# Shaping a minibinder against adenine phosphoribosyltransferase

The target is adenine phosphoribosyltransferase from Thermoanaerobacter pseudethanolicus.

Target sequence: MTLEEIKMMIREIPDFPKKGIKFKDITPVLKDAKAFNYSIEMLAKALEGRKFDLIAAPEARGFLFGAPLAYRLGVGFVPVRKPGKLPAETLSYEYELEYGTDSLEIHKDAVLEGQRVVIVDDLLATGGTIYASAKLVESLGGIVDSIIFLTELTFLDGRKKLDGYDIISLIKF

Starting binder: GLTLRERLRLLYRIFRDAMEEYREELRRNPDASSSAAAAIDDDYFEDTFEDFLYNPPEYSDAEILRLARQ

In silico complex, binder last:
Amino acid sequence: MTLEEIKMMIREIPDFPKKGIKFKDITPVLKDAKAFNYSIEMLAKALEGRKFDLIAAPEARGFLFGAPLAYRLGVGFVPVRKPGKLPAETLSYEYELEYGTDSLEIHKDAVLEGQRVVIVDDLLATGGTIYASAKLVESLGGIVDSIIFLTELTFLDGRKKLDGYDIISLIKF
Amino acid sequence: GLTLRERLRLLYRIFRDAMEEYREELRRNPDASSSAAAAIDDDYFEDTFEDFLYNPPEYSDAEILRLARQ
Repeated sequence: MTLEEIKMMIREIPDFPKKGIKFKDITPVLKDAKAFNYSIEMLAKALEGRKFDLIAAPEARGFLFGAPLAYRLGVGFVPVRKPGKLPAETLSYEYELEYGTDSLEIHKDAVLEGQRVVIVDDLLATGGTIYASAKLVESLGGIVDSIIFLTELTFLDGRKKLDGYDIISLIKF
Repeated sequence: GLTLRERLRLLYRIFRDAMEEYREELRRNPDASSSAAAAIDDDYFEDTFEDFLYNPPEYSDAEILRLARQ
């Protein structure tokens, strides 16, 4: 299996939610056991030789890759979520997007001072969600070792938003 | 032409309006539950907006402006 085969499995749904819109659906990659396993193995391979304590990922699709990757690598997993979703005391970070503002939260006890964290998501688009995730980790005293994505929309130049971090993406669009 | 910021703002509006229309359609369908319409909330919308962006090179400025009309 190859990364190009994974790229081709991302389904296009025409005219959803309305006529003229082309919605891309990554769920065929999740459903196919060989494709999903291969995706996790390639993410793990890209992190080979790195030493870190935790994987963090934003909801919801970041969880779908971040949690299996943390299991595969034998490290802990830390969720980053929209406001009001985490059940204990949180730290918040508000950020601006080209189309509005948003915010994310992390548990105050999620990362200890000096721990190294890899941040994982399925897709790098504008970089805002991941930038906020990185700032939350750093605000807790963590060190962002690297940021890794299965896919990247290169025309949005999200890497520019994330300048200063070590960015890895496996599949570029 | 449209700047990247203008394109993203229009695409966000297009997707938001389309998802709201879809949510209203679910509410009107007697076989669709109101819980299905409730599941398409602001968090679901934000989570799926980037899926909509996977093929933005196929949207010309003219197509984006056309889609942005109500």

Every structure and effect on binding described here is computed, not measured.

## Binder helices 1 and 3

Does Y54F disrupt association with the target? The starting binder, our first template, has no reliable placement, so its Y54 has no known partners.

Prediction: Yes, association is disrupted. Removing this helix 3 hydroxyl leaves the placement uncertain, so contacts cannot explain the loss.

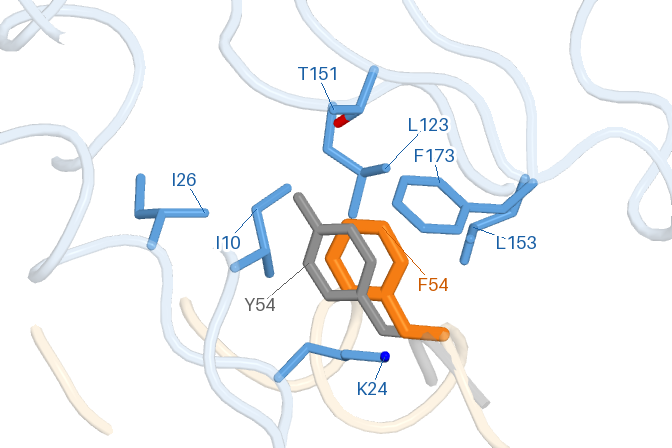
Y54F near target K24, L123 and T151, with the old side chain gray, the new one orange and target residues blue. Each close-up shows one of several predicted models, with close polar atoms joined by dashes; the discussion ignores those that don't recur across predictions.

Is the interaction likely to be reinforced by Y12R+D51N? The partners of binder Y12, in helix 1, and D51, in helix 3, are also unknown.

Prediction: No, likely undermined. This more positive mutant still cannot be placed reliably, and neither replacement can be blamed alone.

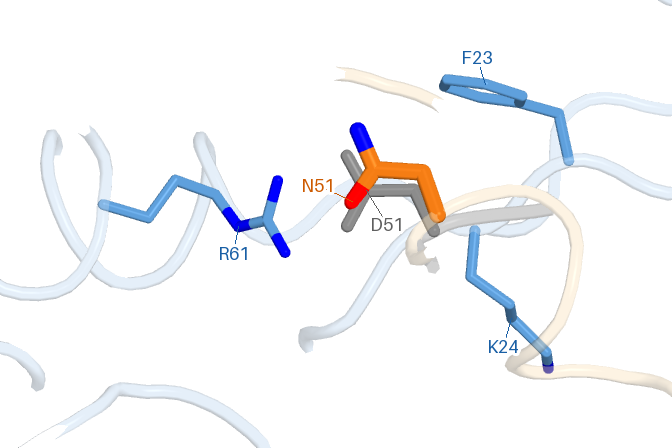
D51N beside target F23, K24 and R61.

After F15L, does the binder attach better than before? Its F15, in helix 1, has no dependable contacts.

Prediction: Yes, it attaches better. The binder now takes a definite position, with L15 against target I21. Leucine may fit where the larger ring does not. This mutant becomes the template.

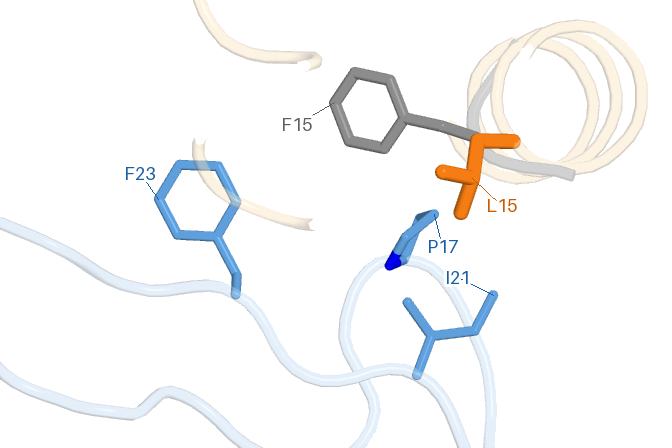
F15L beside target P17, I21 and F23.

## Around target K24 and R61

Does D51N+P56A make a better or a worse binder? Binder D51 touches target F23, shares a backbone hydrogen bond with K24 and forms a salt bridge with R61. Binder P56 rests on target F155.

Prediction: A better binder. N51 lies against target F23 and K24, A56 still meets F155, and binder E46 replaces D47 in pairing with target K82. Helix 3 may be settling differently, though neither replacement is isolated. Both carry forward.

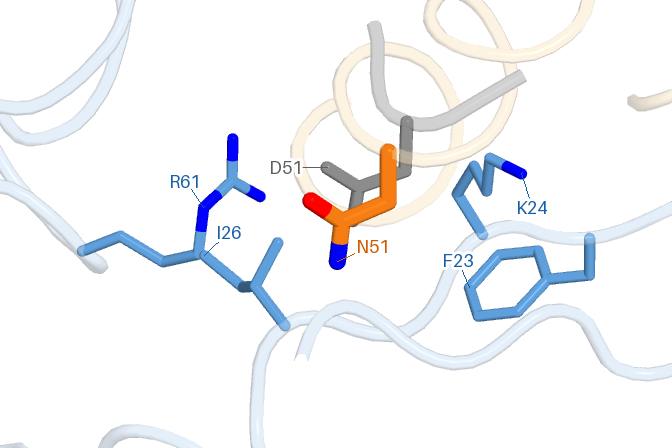
D51N among target F23, K24, I26 and R61.

Does E20D+Y54M compromise binding relative to the template? Binder E20 has no lasting partner, while Y54 nestles among target K24, L123, L153 and F173 and hydrogen-bonds to T151.

Prediction: Yes, it compromises it severely. The binder loses its defined placement. Besides the missing ring, aspartate's poor helix propensity may contribute.

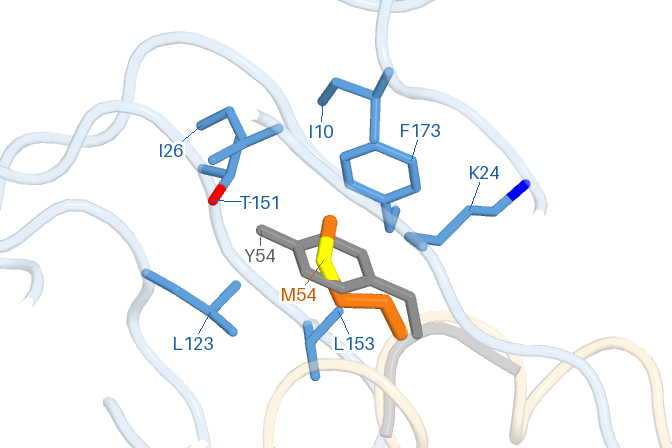
Y54M near target K24, L123, T151, L153 and F173.

Does Y12H+T48A+E50K+N55A disrupt association? Binder Y12 touches target Y99, and T48 touches target F23. Binder E50 pairs with target R61 but lies near acidic D122, while binder N55 contacts target K22 and K24, hydrogen-bonding to the K22 backbone.

Prediction: Yes, association is probably disrupted. K50 pairs with target D121 and D122 but faces positive R61. The other positions keep their packing, though A55 loses the hydrogen bond. These costs may outweigh the new salt bridges, and the template stays.

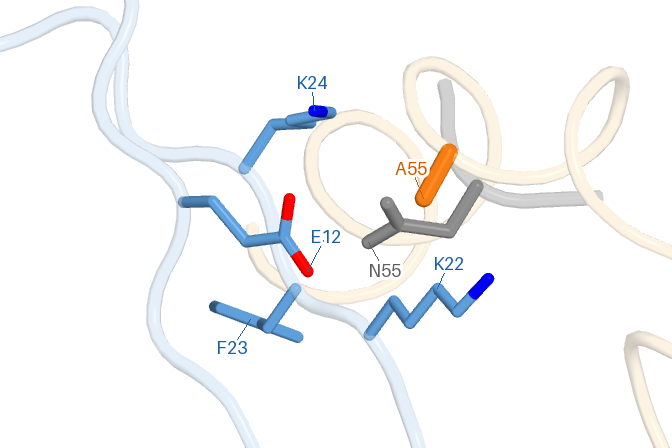
N55A beside target E12, K22, F23 and K24.

Is the interaction likely to be reinforced by Y54M alone? Binder Y54 occupies the largely hydrophobic patch around target L123, L153 and F173, bonding to T151.

Prediction: No, likely undermined. M54 reaches target I10 but loses L123 and the T151 bond, a plausible cost. The milder setback suggests that E20D adds harm when the two are combined.

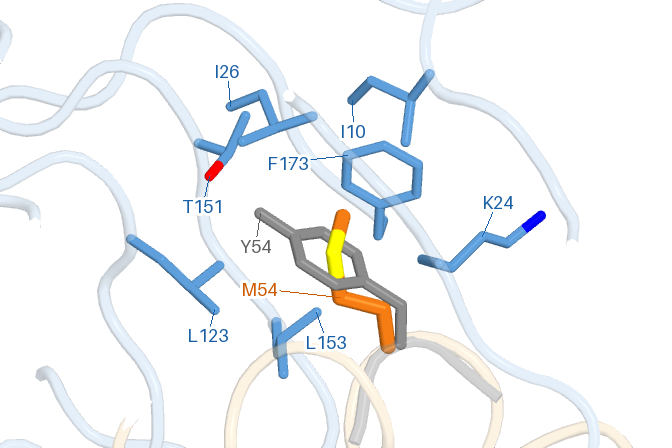
Y54M among target I10, L123, T151, L153 and F173.

After L4Q+E50K+Y54M+N55A, does the binder attach better? Its L4 rests on target F155 and L156, while its E50, Y54 and N55 meet target R61, the hydrophobic patch and K22, respectively.

Prediction: Yes, it attaches better. Q4 hydrogen-bonds to the target L156 backbone, K50 bridges to target D121 and D122, M54 touches both target I10 and L123, and A55 adds target F23. Three of these replacements appear in losing mutants, so their value seems to depend on context, and Q4 cannot take sole credit. All four enter the template.

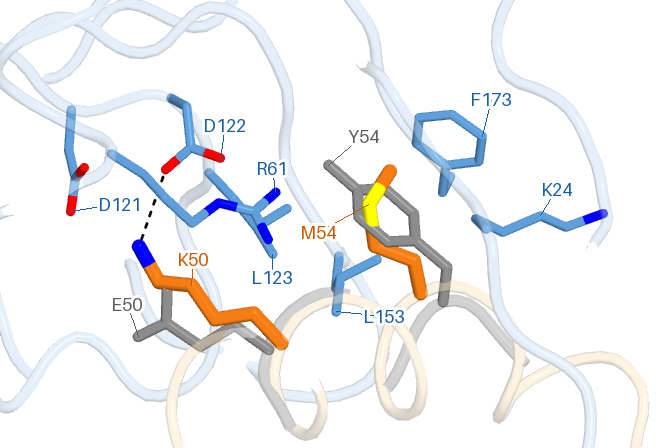
Y54M+E50K near target R61, D121, D122, L123 and F173.

## Target Y99, F23 and the interface rim

Does Y12L+Y44V+E58Q+L67R make a better or a worse binder? Binder Y12 meets target Y99, Y44 grazes target F16, E58 forms salt bridges with target K22 and K24, and L67 covers target G20.

Prediction: A far worse binder. No reliable placement remains. Neutralizing E58 beside two lysines may matter, but the four effects cannot be separated.

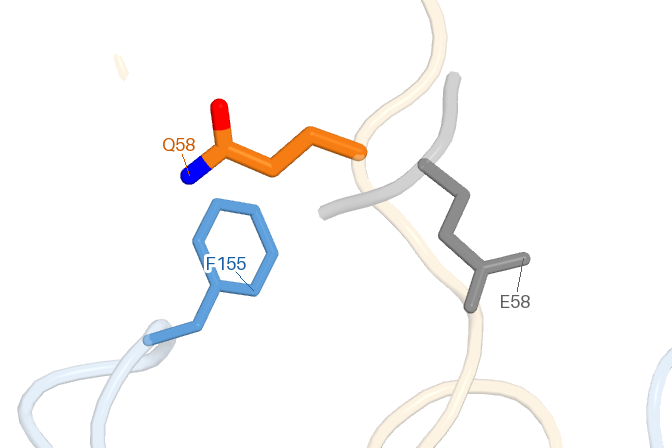
E58Q with target F155, the old binder overlaid on the new pose.

Does Y12H+T48A compromise binding relative to the template? Binder Y12 and T48 lean on target Y99 and F23, respectively.

Prediction: No, it is an improvement. H12 keeps target Y99, A48 only brushes target F23, and binder M19 now reaches that ring. Smaller side chains may let their neighbors settle closer. Both replacements are kept, despite belonging to an earlier probable loser.

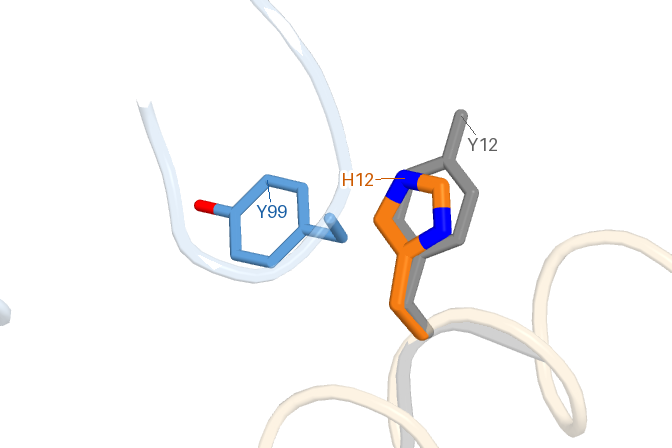
Y12H beside target Y99.

Does I40V+E46R+N51D+R69A disrupt association? Binder I40 and R69 lack persistent partners. Binder E46 pairs with target K82 near D102, and binder N51 contacts target F23, K24 and R61.

Prediction: Yes, association is badly disrupted. R46 pairs with target D102 but puts positive charge beside K82. D51 forms a salt bridge with target R61 as binder D47 loses its own, while V40 and A69 remain unengaged. The rearranged charges may be responsible.

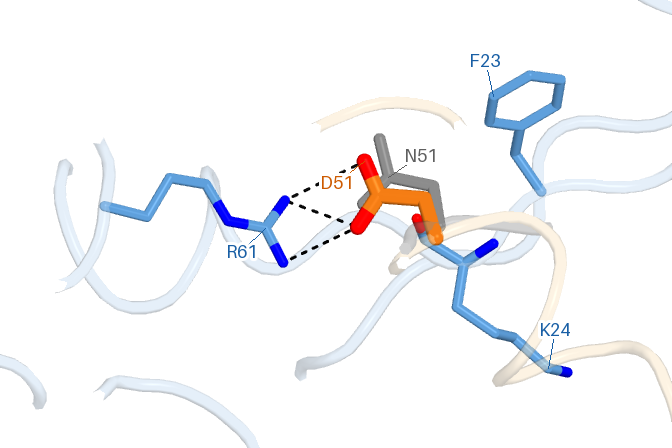
N51D beside target F23, K24 and R61.

Is the interaction likely to be reinforced by D17R? Binder D17, in helix 1, makes no consistent target contact.

Prediction: Yes, likely reinforced, though slightly. R17 finds no partner either, and binder Q70 leaves target K18, so contacts do not explain the gain. Arginine may suit the helix better. It joins the template.

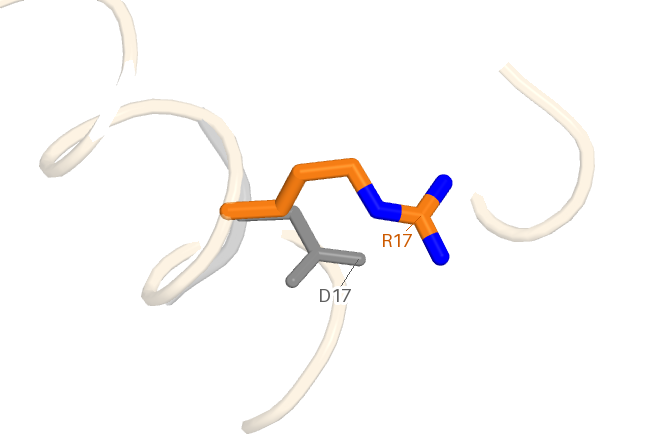
D17R, with no target residue close enough to draw.

After F49L, does the binder attach better? Its F49, in helix 3, lies against target Y99.

Prediction: No, it attaches less well. L49 still touches Y99, but binder R9 loses its hydrogen bond to the target E98 backbone. An aromatic ring may support this target loop better.

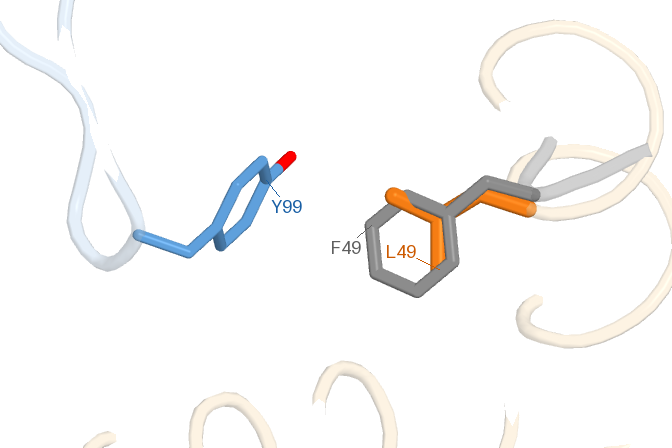
F49L beside target Y99.

Does A48F+F49L make a better or a worse binder? In the template, A48 sits against target F23 and F49 against target Y99.

Prediction: A far worse binder. F48 still meets F23, but L49 loses steady contact, and binder R5 and L8 leave target E98. The loss exceeds that of F49L alone, suggesting that bulk at position 48 displaces its neighbors.

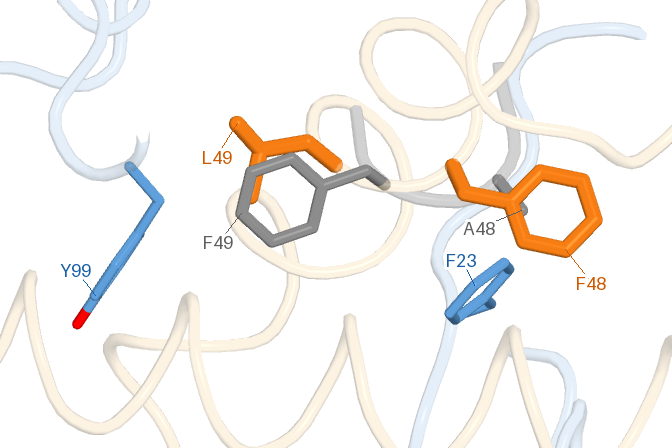
A48F+F49L beside target F23 and Y99.

## The target loop at F16 and P17

Does M19I+Y44E compromise binding relative to the template? Binder M19 spans target P17 and F23, while binder Y44 skims target F16.

Prediction: Yes, it compromises it greatly. I19 hardly reaches P17, E44 has no stable partner, and binder A18 and Y22 lose target P17 and F16, respectively. Branching at 19, charge at 44, or both may loosen the fit against this nonpolar stretch.

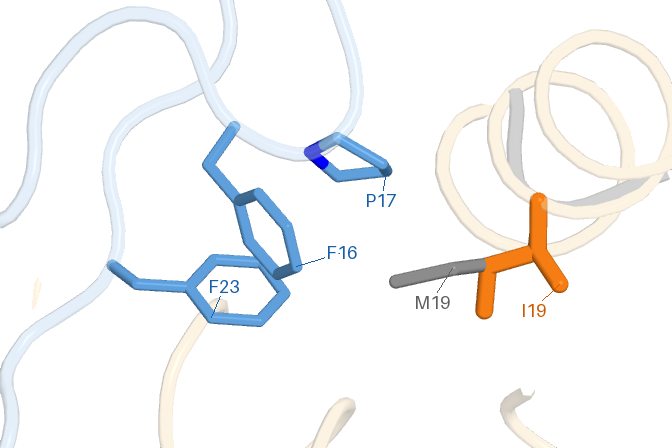
M19I beside target F16, P17 and F23.

Does M19F+E58L disrupt association? Binder M19 touches target P17 and F23, and binder E58 pairs with target K22 and K24, near acidic E12.

Prediction: Yes, association is disrupted. F19 adds target F16, but L58 only grazes target E12 and K22, and binder K50 loses its bridge to target D122. The lost charge pairs may outweigh the added packing.

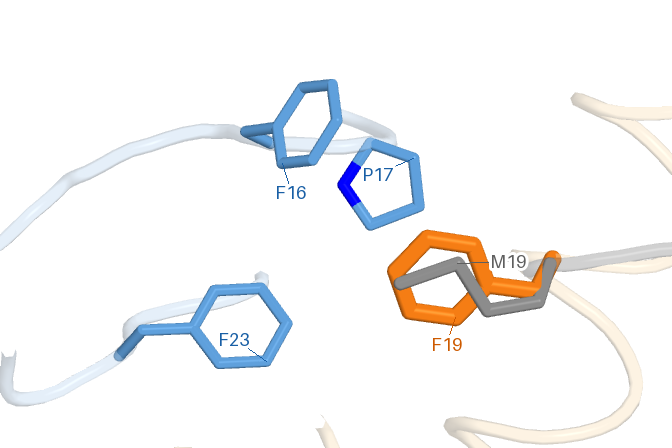
M19F beside target F16, P17 and F23.

## What this target wants from a binder

The best design carries L4Q+Y12H+F15L+D17R+T48A+E50K+D51N+Y54M+N55A+P56A and is predicted to bind far better than the start, with a confidently modelled interface.

Final binder: GLTQRERLRLLHRILRRAMEEYREELRRNPDASSSAAAAIDDDYFEDAFKNFLMAAPEYSDAEILRLARQ

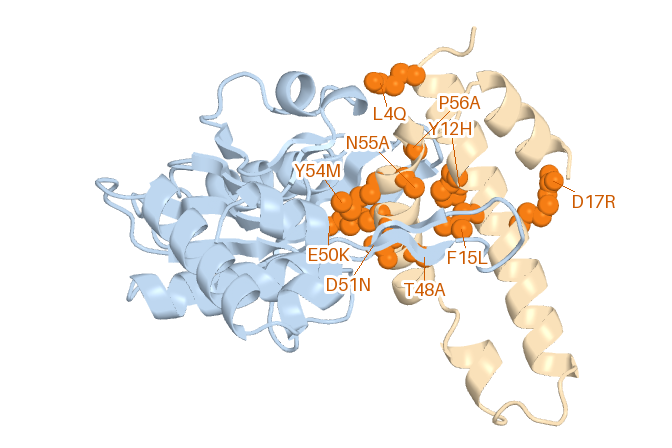
The final complex, with the target pale blue, the binder pale orange and changed side chains as orange spheres.

On binder helix 1, the predictions favor leucine at 15 against target I21 and F23, and flexible methionine at 19 across target P17 and F23. In combination with other replacements, they favor glutamine at 4, bonding to the target F155 and L156 backbone, and histidine at 12 against target Y99.

On helix 3, they favor a small residue at 48, an aromatic at 49 for target Y99, and asparagine at 51 beside target K24 and R61. Charges are largely complementary: acids at 46, 47 and 58 face target K82, R61 and the K22/K24 pair, respectively. Lysine at 50, facing target D121 and D122, and methionine at 54, in the hydrophobic patch, are favored only alongside other replacements.

The predictions discourage Y54M alone, leucine at 49 and, with that leucine, bulk at 48. Less certainly, since these come only in combinations, they discourage isoleucine at 19, aspartate at 20, replacing Y44, and removing the acids at 46 or 58.